The target is the ribonuclease P protein component from Planctomycetota.

Target sequence: MDTIRYTFTKAERLLRKKEFDKVFDEGTVFKNKFLVLYVAPGAQKCSRMGLVVSKKIGNAVRRNRVKRLLREVFRLNKNRLTVPVDIVIIPRNTFTSSLKLFDISAGFQQAIHQINKNFANEIHHN

Starting binder: QKKSALEIALEILEELFDLNSENEEIPSSSDIEMPDGKPFDPKDPNYSSIFYRIAELLEYLARRRRKQ

Modelled complex:
Amino acid sequence: MDTIRYTFTKAERLLRKKEFDKVFDEGTVFKNKFLVLYVAPGAQKCSRMGLVVSKKIGNAVRRNRVKRLLREVFRLNKNRLTVPVDIVIIPRNTFTSSLKLFDISAGFQQAIHQINKNFANEIHHN
Amino acid sequence: QKKSALEIALEILEELFDLNSENEEIPSSSDIEMPDGKPFDPKDPNYSSIFYRIAELLEYLARRRRKQ
């Protein structure tokens, strides 16, 4: 049963340090002006997302807003992923508080297109 | 050729901080916020090789910058 879901649950959070290490070590890198995404084949049935954030992007209030924004972008676009993946997102030092959901979503959707193309082909062949 | 843990760690650091800017202080490991919202803790028993390398690089760069 394929139910479209826009929630962001605890199971969709990539929190374990060993899982981050695996994504960094084995993952494919996708970059845009504001974000770097490290993406690996998913270890779970659903795609997961985790964040690594520098305190240089701003104070605690700004960092929490950036994290909320990126979780929102993932929540709204995760159903576009055709295979489960584990994603680590690093906001680059060019990420500013003036960025809007639309600006980031457009870049994330383009990254999803590349992810889908790349991992659908690679997963089927060993 | 596969990247070493050190190369990956350096790439992550360059994305988190603008290390190529000569005007920036070398950040400490506590300037990196982990996915659980806590700063890096290299003594954490769940610490992975990539995160350990990041902490080592920051300590090395900070010591080198101070000697100058």

All structures and binding effects described here are computed predictions, not measurements.

## Trial 1

F17E/N46T is predicted to be strongly deleterious relative to the starting design, which remains the incumbent. Binder Phe17, in the first helix, originally rests against target Ser54 and Lys56, while loop residue Asn46 only grazes target Lys17. The variant cannot be placed reliably on the target. Lost aromatic packing is the likelier cause, although the two mutations are not separated.

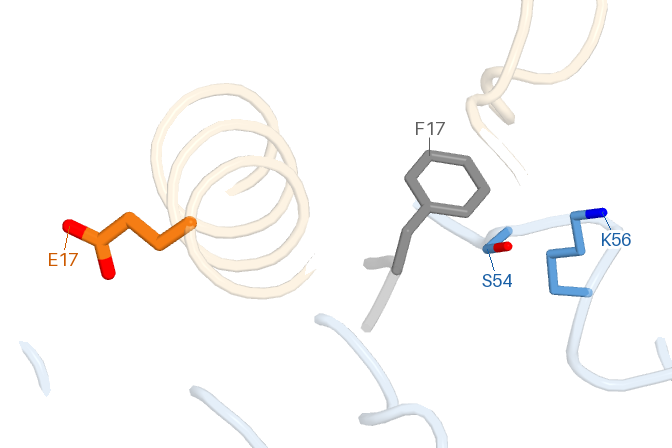
F17E overlaid on the earlier pose, with the old side chain in gray, the new one in orange, and target Ser54 and Lys56 in blue. Only one of the repeated predictions is pictured each time, with dashes for its possible hydrogen bonds; the text counts only contacts that most of the models share.

## Trial 2

The prediction for D18L/E33Q is strongly deleterious, and the pair is dropped. In the incumbent, loop residue Glu33 pairs its backbone with target Val53, packs against it, and forms salt bridges to target Arg63 and Lys67. Binder Asp18 hardly reaches target Asn93. Glutamine keeps the shape of glutamate without its charge, which may explain why no dependable pose emerges.

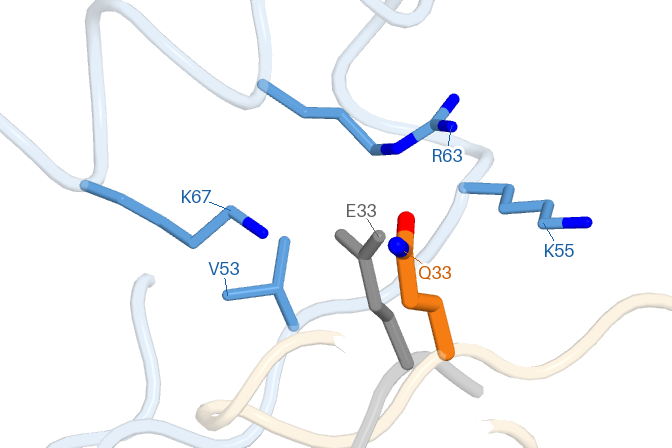
E33Q overlaid on the earlier pose, beside target Val53, Lys55, Arg63 and Lys67.

## Trial 3

I12Y/E15W is predicted to be highly deleterious, so the incumbent stands. On the binder's first helix, Ile12 fits against target Phe24, Tyr38 and Ile90, and Glu15 lies on target Val36 while pairing with target Lys31 and Arg92. The variant has no trustworthy pose. Two bulky rings may crowd this helix face, but neither can be blamed alone.

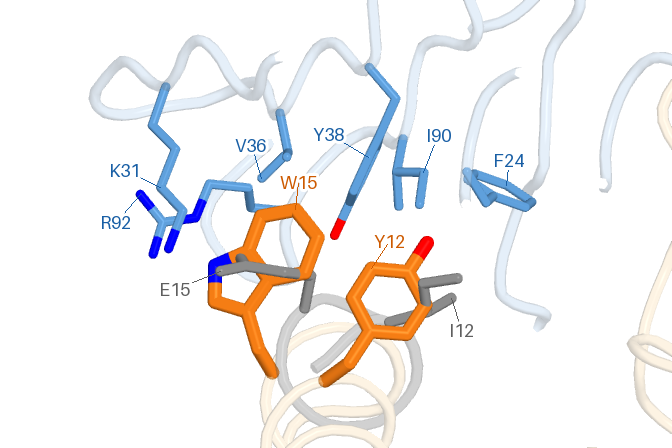
I12Y/E15W overlaid on the earlier pose, among target Phe24, Lys31, Val36, Tyr38, Ile90 and Arg92.

## Trial 4

E15N/D31N comes out neutral in the prediction and is not kept. Binder Asn15 stays on target Val36 but trades both salt bridges for a hydrogen bond to target Arg92 and a backbone bond to target Asn93. In the binder's loop, Asn31 keeps the backbone pairing with target Lys55, which needs no particular side chain. The Glu15 salt bridges appear to be replaceable.

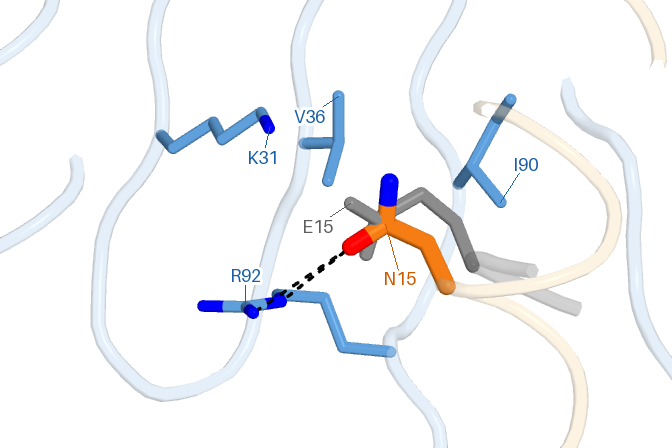
E15N with target Lys31, Val36, Ile90 and Arg92.

## Trial 5

E15A/Y47A is predicted to be beneficial and becomes the incumbent. Binder Ala15 gives up the salt bridges, still touches target Val36, and bonds backbone to backbone with target Asn93. Binder Glu11 gains a hydrogen bond to target Tyr38, while loop position 47 only brushes target Lys17 before and after. Both new bonds also appear in the neutral trial 4, so they do not fully explain the gain, and neither mutation earns sole credit.

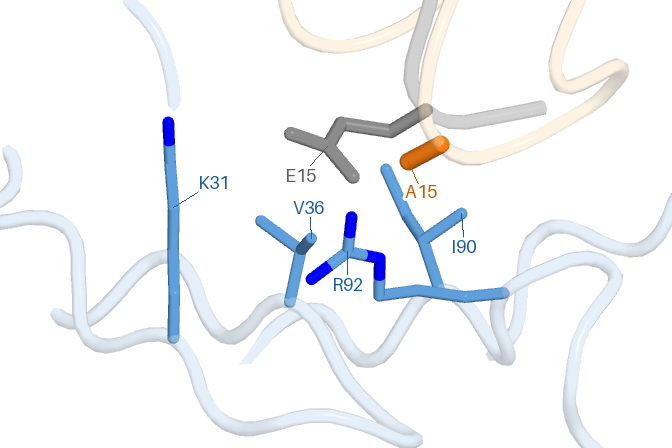
E15A with target Lys31, Val36, Ile90 and Arg92.

## Trial 6

With K3M/S48P, the predicted effect is beneficial, and both mutations carry forward. Just before the binder's second helix, Ser48 hydrogen-bonds to target Asp21, whereas Pro48 packs against target Phe20. Its neighbours Ala47 and Ser49 gain hydrogen bonds to target Lys17. Binder Met3 stays peripheral, skimming target Val29 and Tyr38. Proline may add nonpolar contact while steadying the loop, though this pair does not isolate it.

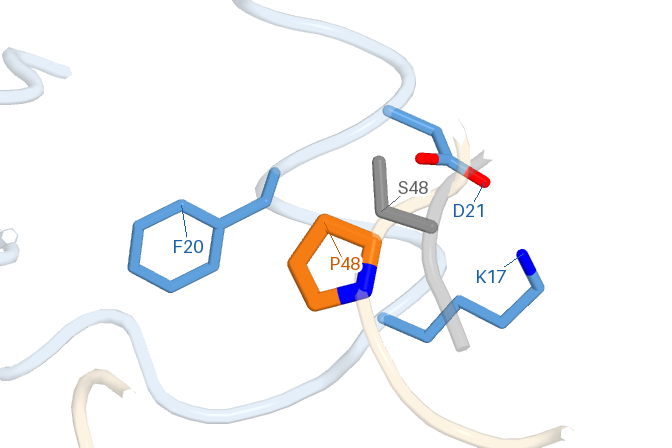
S48P with target Lys17, Phe20 and Asp21.

## Trial 7

A15M/P35I is predicted to be severely deleterious and is discarded. Binder Met15 keeps the backbone bond to target Asn93 and packs against target Val36 and Tyr38. In the binder's loop, Pro35 lies on target Leu15 and Phe20, whereas Ile35 meets target Phe8 and Leu15 and bonds to the backbone of target Leu51. Nearby binder Glu33 loses its packing on target Val53, suggesting an unfavorable rearrangement of the loop despite the new contacts.

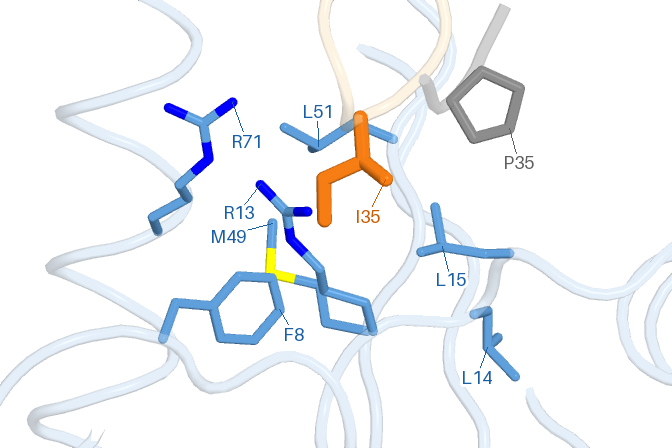
P35I among target residues including Phe8, Leu15 and Leu51.

## Trial 8

For E14N/F17I, the computed effect is strongly deleterious, leaving the incumbent in place. Binder Asn14 preserves a backbone hydrogen bond to target Asn93. Binder Ile17 still meets target Lys56 but, unlike phenylalanine, misses target Ser54, to which binder Leu16 also loses its hydrogen bond. A β-branched side chain may be a poor substitute for the flat ring at this end of the helix.

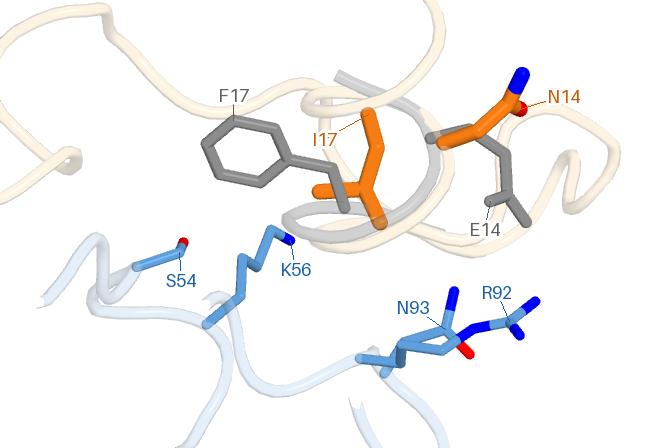
E14N/F17I with target Ser54, Lys56, Arg92 and Asn93.

## Trial 9

A15F/E24Q is predicted to be neutral, so the incumbent holds. Binder Phe15 retains the backbone bond to target Asn93 and adds packing against target Lys31, Val36 and Arg92. In the binder's loop, Gln24 loses the salt bridge that Glu24 makes with target Lys56. Position 15 evidently has room for a ring; the two effects may cancel, or both may be small.

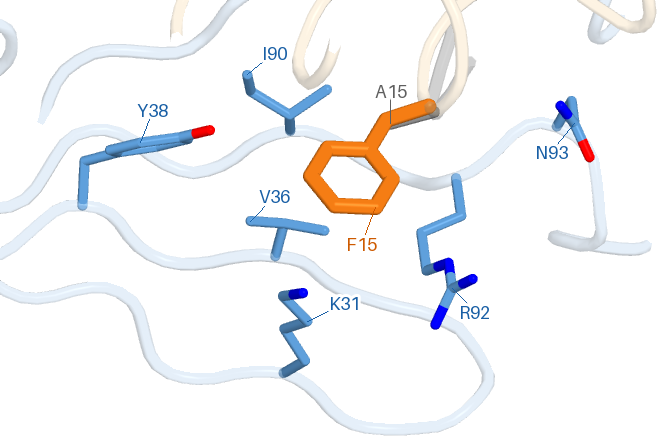
A15F with target Lys31, Val36, Tyr38, Ile90, Arg92 and Asn93.

## Trial 10

A large deleterious effect is predicted for M3F/N46R, which is set aside. Both binder loop positions have only glancing contacts in the incumbent, and neither new side chain engages the target steadily. The pose shifts, separating binder Glu24 from target Lys56 and binder Pro35 from target Leu15. The local contacts do not explain why.

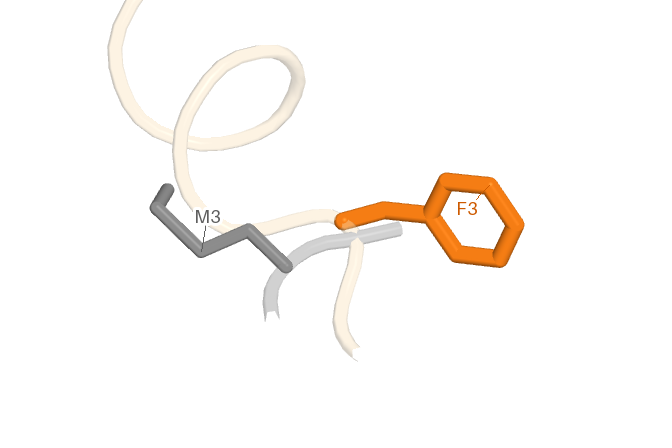
M3F with the old binder overlaid on the new pose and no target residue near enough to draw.

## Trial 11

A15E/L16A is predicted to be strongly deleterious and goes no further. In the incumbent, helix residue Leu16 nestles among target Val52, Val53, Ser54 and Ile90, and binder Ala15 bonds to the backbone of target Asn93. No reliable pose is found for the variant. Alanine probably leaves the leucine's largely nonpolar site underfilled, and the returning glutamate may add to the cost.

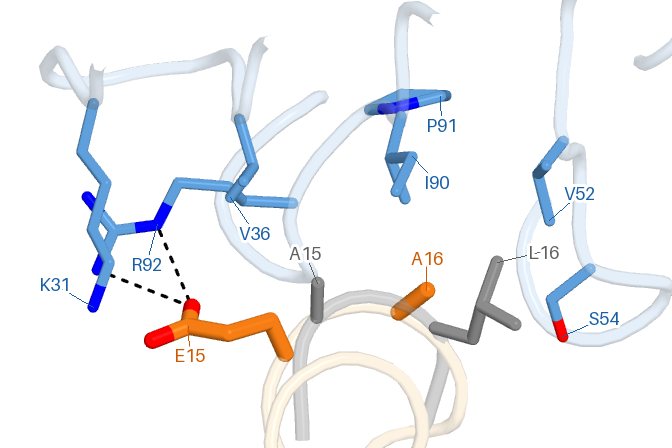
A15E/L16A with target Lys31, Val36, Val52, Ser54, Ile90 and Arg92.

## Trial 12

On its own, F51W is predicted to be highly deleterious, and Phe51 stays. This residue of the binder's second helix contacts target Val52; tryptophan keeps that contact and also reaches target Phe24. The contacts do not account for the penalty, although the larger indole may fit awkwardly.

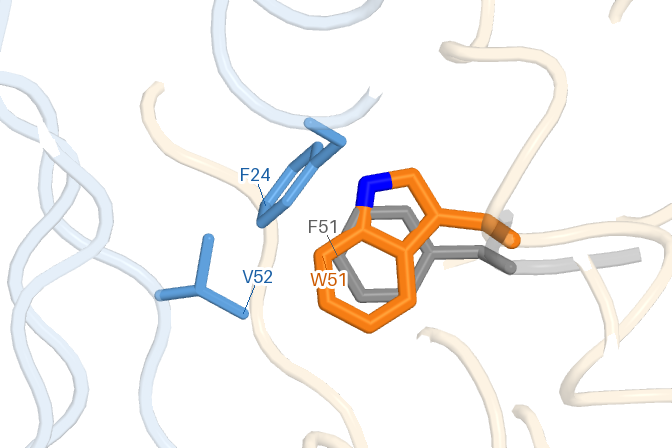
F51W with target Phe24 and Val52.

## Trial 13

The single mutation D18G is predicted to be beneficial and joins the incumbent. Binder Asp18, just past the first helix, packs against target Asn93, which glycine scarcely touches. New backbone hydrogen bonds link binder Ala15 to target Asn93 and binder Phe17 to target Lys56. Glycine allows backbone angles that other residues disfavor, so it may let the helix end settle against the target.

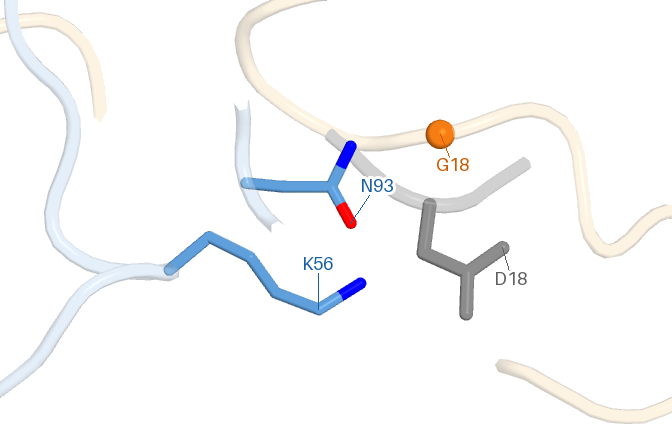
D18G with target Lys56 and Asn93.

## Trial 14

I12M/E33K has a severely deleterious predicted effect and is rejected. Binder Met12 keeps isoleucine's partners, target Phe24, Tyr38 and Ile90. Binder Lys33 retains the backbone pairing with target Val53 but loses both salt bridges and brings a positive charge close to target Arg63. Charge reversal is the most plausible cause, in line with trial 2, though Met12 may contribute.

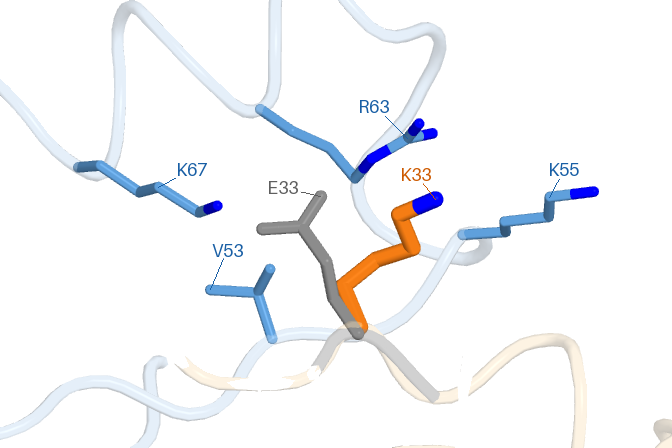
E33K with target Val53, Lys55, Arg63 and Lys67.

## Trial 15

P48E is predicted to be strongly deleterious, so proline is retained. Binder Glu48 loses the packing against target Phe20 and only skirts target Asp21. Some contacts form elsewhere, but binder Glu14 and Ala15 lose backbone hydrogen bonds to target Asn93. This single change supports a role for proline's nonpolar, rigid ring, and an acid near target Asp21 may also be unwelcome.

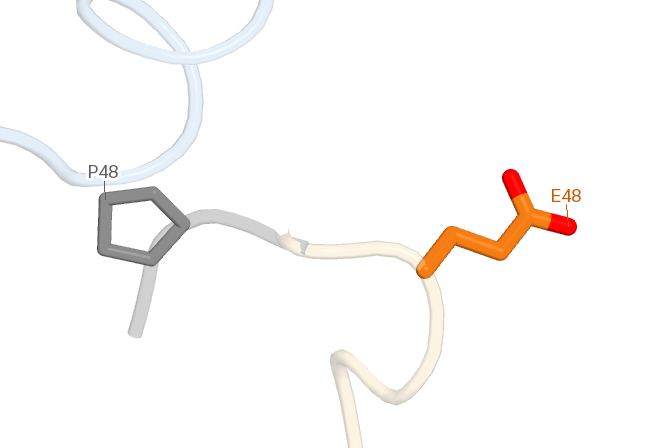
P48E with the old binder overlaid on the new pose and no target residue within drawing range.

## Trial 16

The prediction for A9L/A15E is sharply deleterious, and neither mutation is kept. Binder helix position 9 has no stable target contact as either residue. Binder Glu15 packs against target Val36 and regains a salt bridge to target Arg92, but the backbone bonds from binder positions 14 and 15 to target Asn93 disappear. That may be a poor exchange, or Leu9 may disturb the binder's own fold.

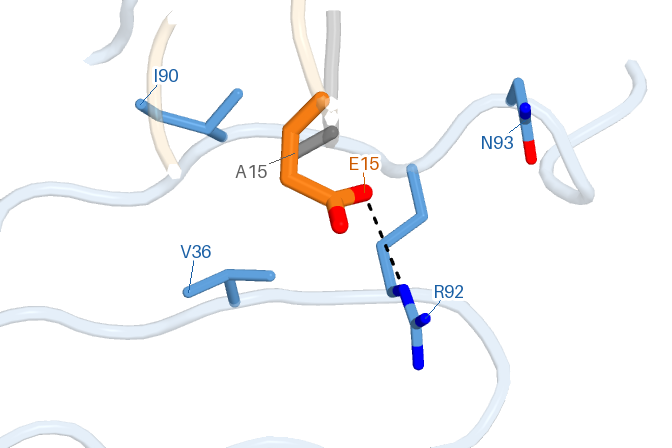
A15E with target Val36, Ile90, Arg92 and Asn93.

## Trial 17

L16D/D31N is predicted to be highly deleterious, and the incumbent is unchanged. Binder Leu16 occupies the site lined by target Val52, Val53 and Ile90, while binder Asp31 pairs with the backbone of target Lys55. The variant yields no credible pose. Because D31N is tolerated in trial 4, the likelier problem is placing a charged aspartate against nonpolar side chains.

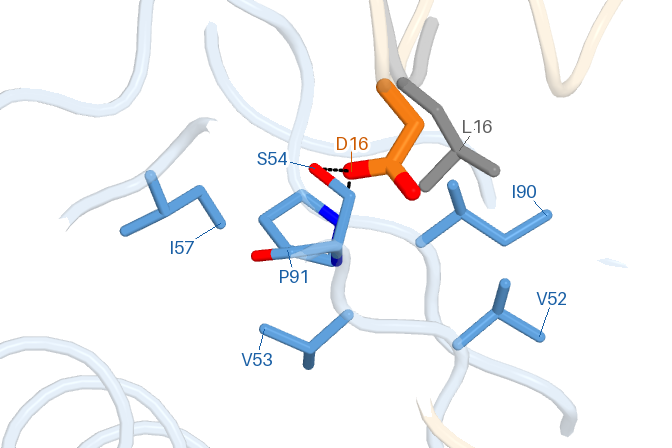
L16D with target Val52, Val53, Ser54, Ile57, Ile90 and Pro91.

## Trial 18

Together, F17I/E33D is predicted to be strongly deleterious and is not adopted. Binder Asp33 keeps the backbone bond and both salt bridges but no longer packs against target Val53. Binder Ile17 again misses target Ser54, and several backbone bonds from the first helix are lost. Charge alone may be insufficient at position 33, but F17I, shared with trial 8, could account for the result.

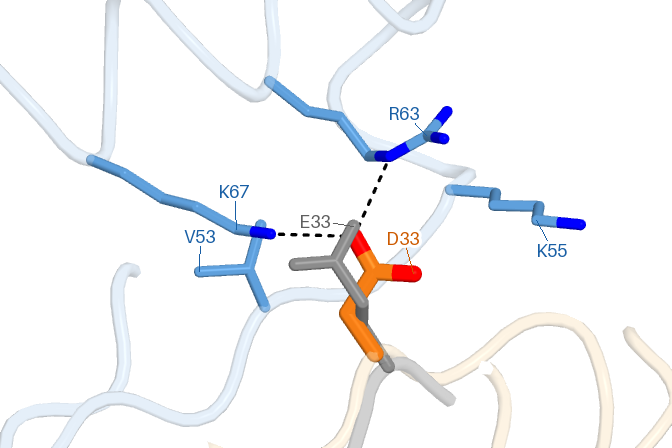
E33D with target Val53, Lys55, Arg63 and Lys67.

## Final design

The best design is the incumbent from trial 13, carrying K3M/E15A/D18G/Y47A/S48P. Relative to the start, this combination is predicted to be strongly beneficial.

Final binder: QKMSALEIALEILEALFGLNSENEEIPSSSDIEMPDGKPFDPKDPNAPSIFYRIAELLEYLARRRRKQ

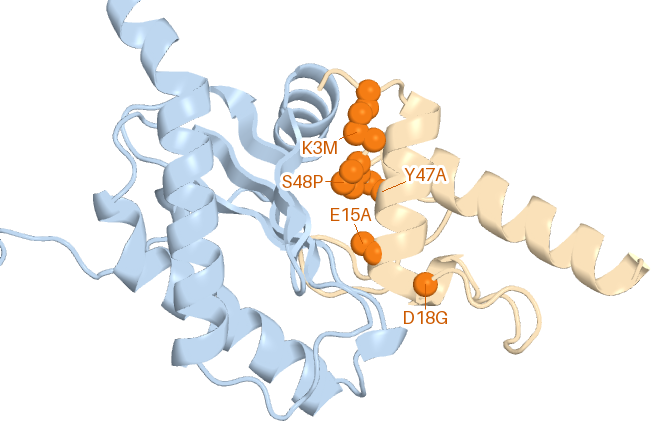
The final complex, with the target in pale blue, the binder in pale orange, and side chains that differ from the start as orange spheres.

The predictions favor a nonpolar face on the binder's first helix: Ile8 and Ile12 against target Phe24 and Tyr38, Leu16 against target Val52, Val53 and Ile90, and aromatic Phe17 over target Ser54 and Lys56. Binder Ala15 and Gly18 accompany backbone hydrogen bonding to target Asn93 and Lys56. Position 15 does not appear to need a salt bridge, and it accepts phenylalanine in one pairing.

Further along the binder, the predictions favor glutamate at 33, which reaches target Arg63 and Lys67 while lying along target Val53, and prolines at 35 and 48 against target Phe20. In the second helix, Ser49 hydrogen-bonds to target Lys17 and Asp21, Ile50 covers target Phe24, and Phe51 meets target Val52.

The clearest binder changes to avoid are tryptophan at 51 and glutamate at 48, each tested alone. Paired mutations also argue, less directly, against shrinking or charging Leu16, replacing Phe17 or Pro35, and neutralizing or reversing the charge of Glu33. Across these variants, added contacts alone are a poor guide to stronger predicted binding.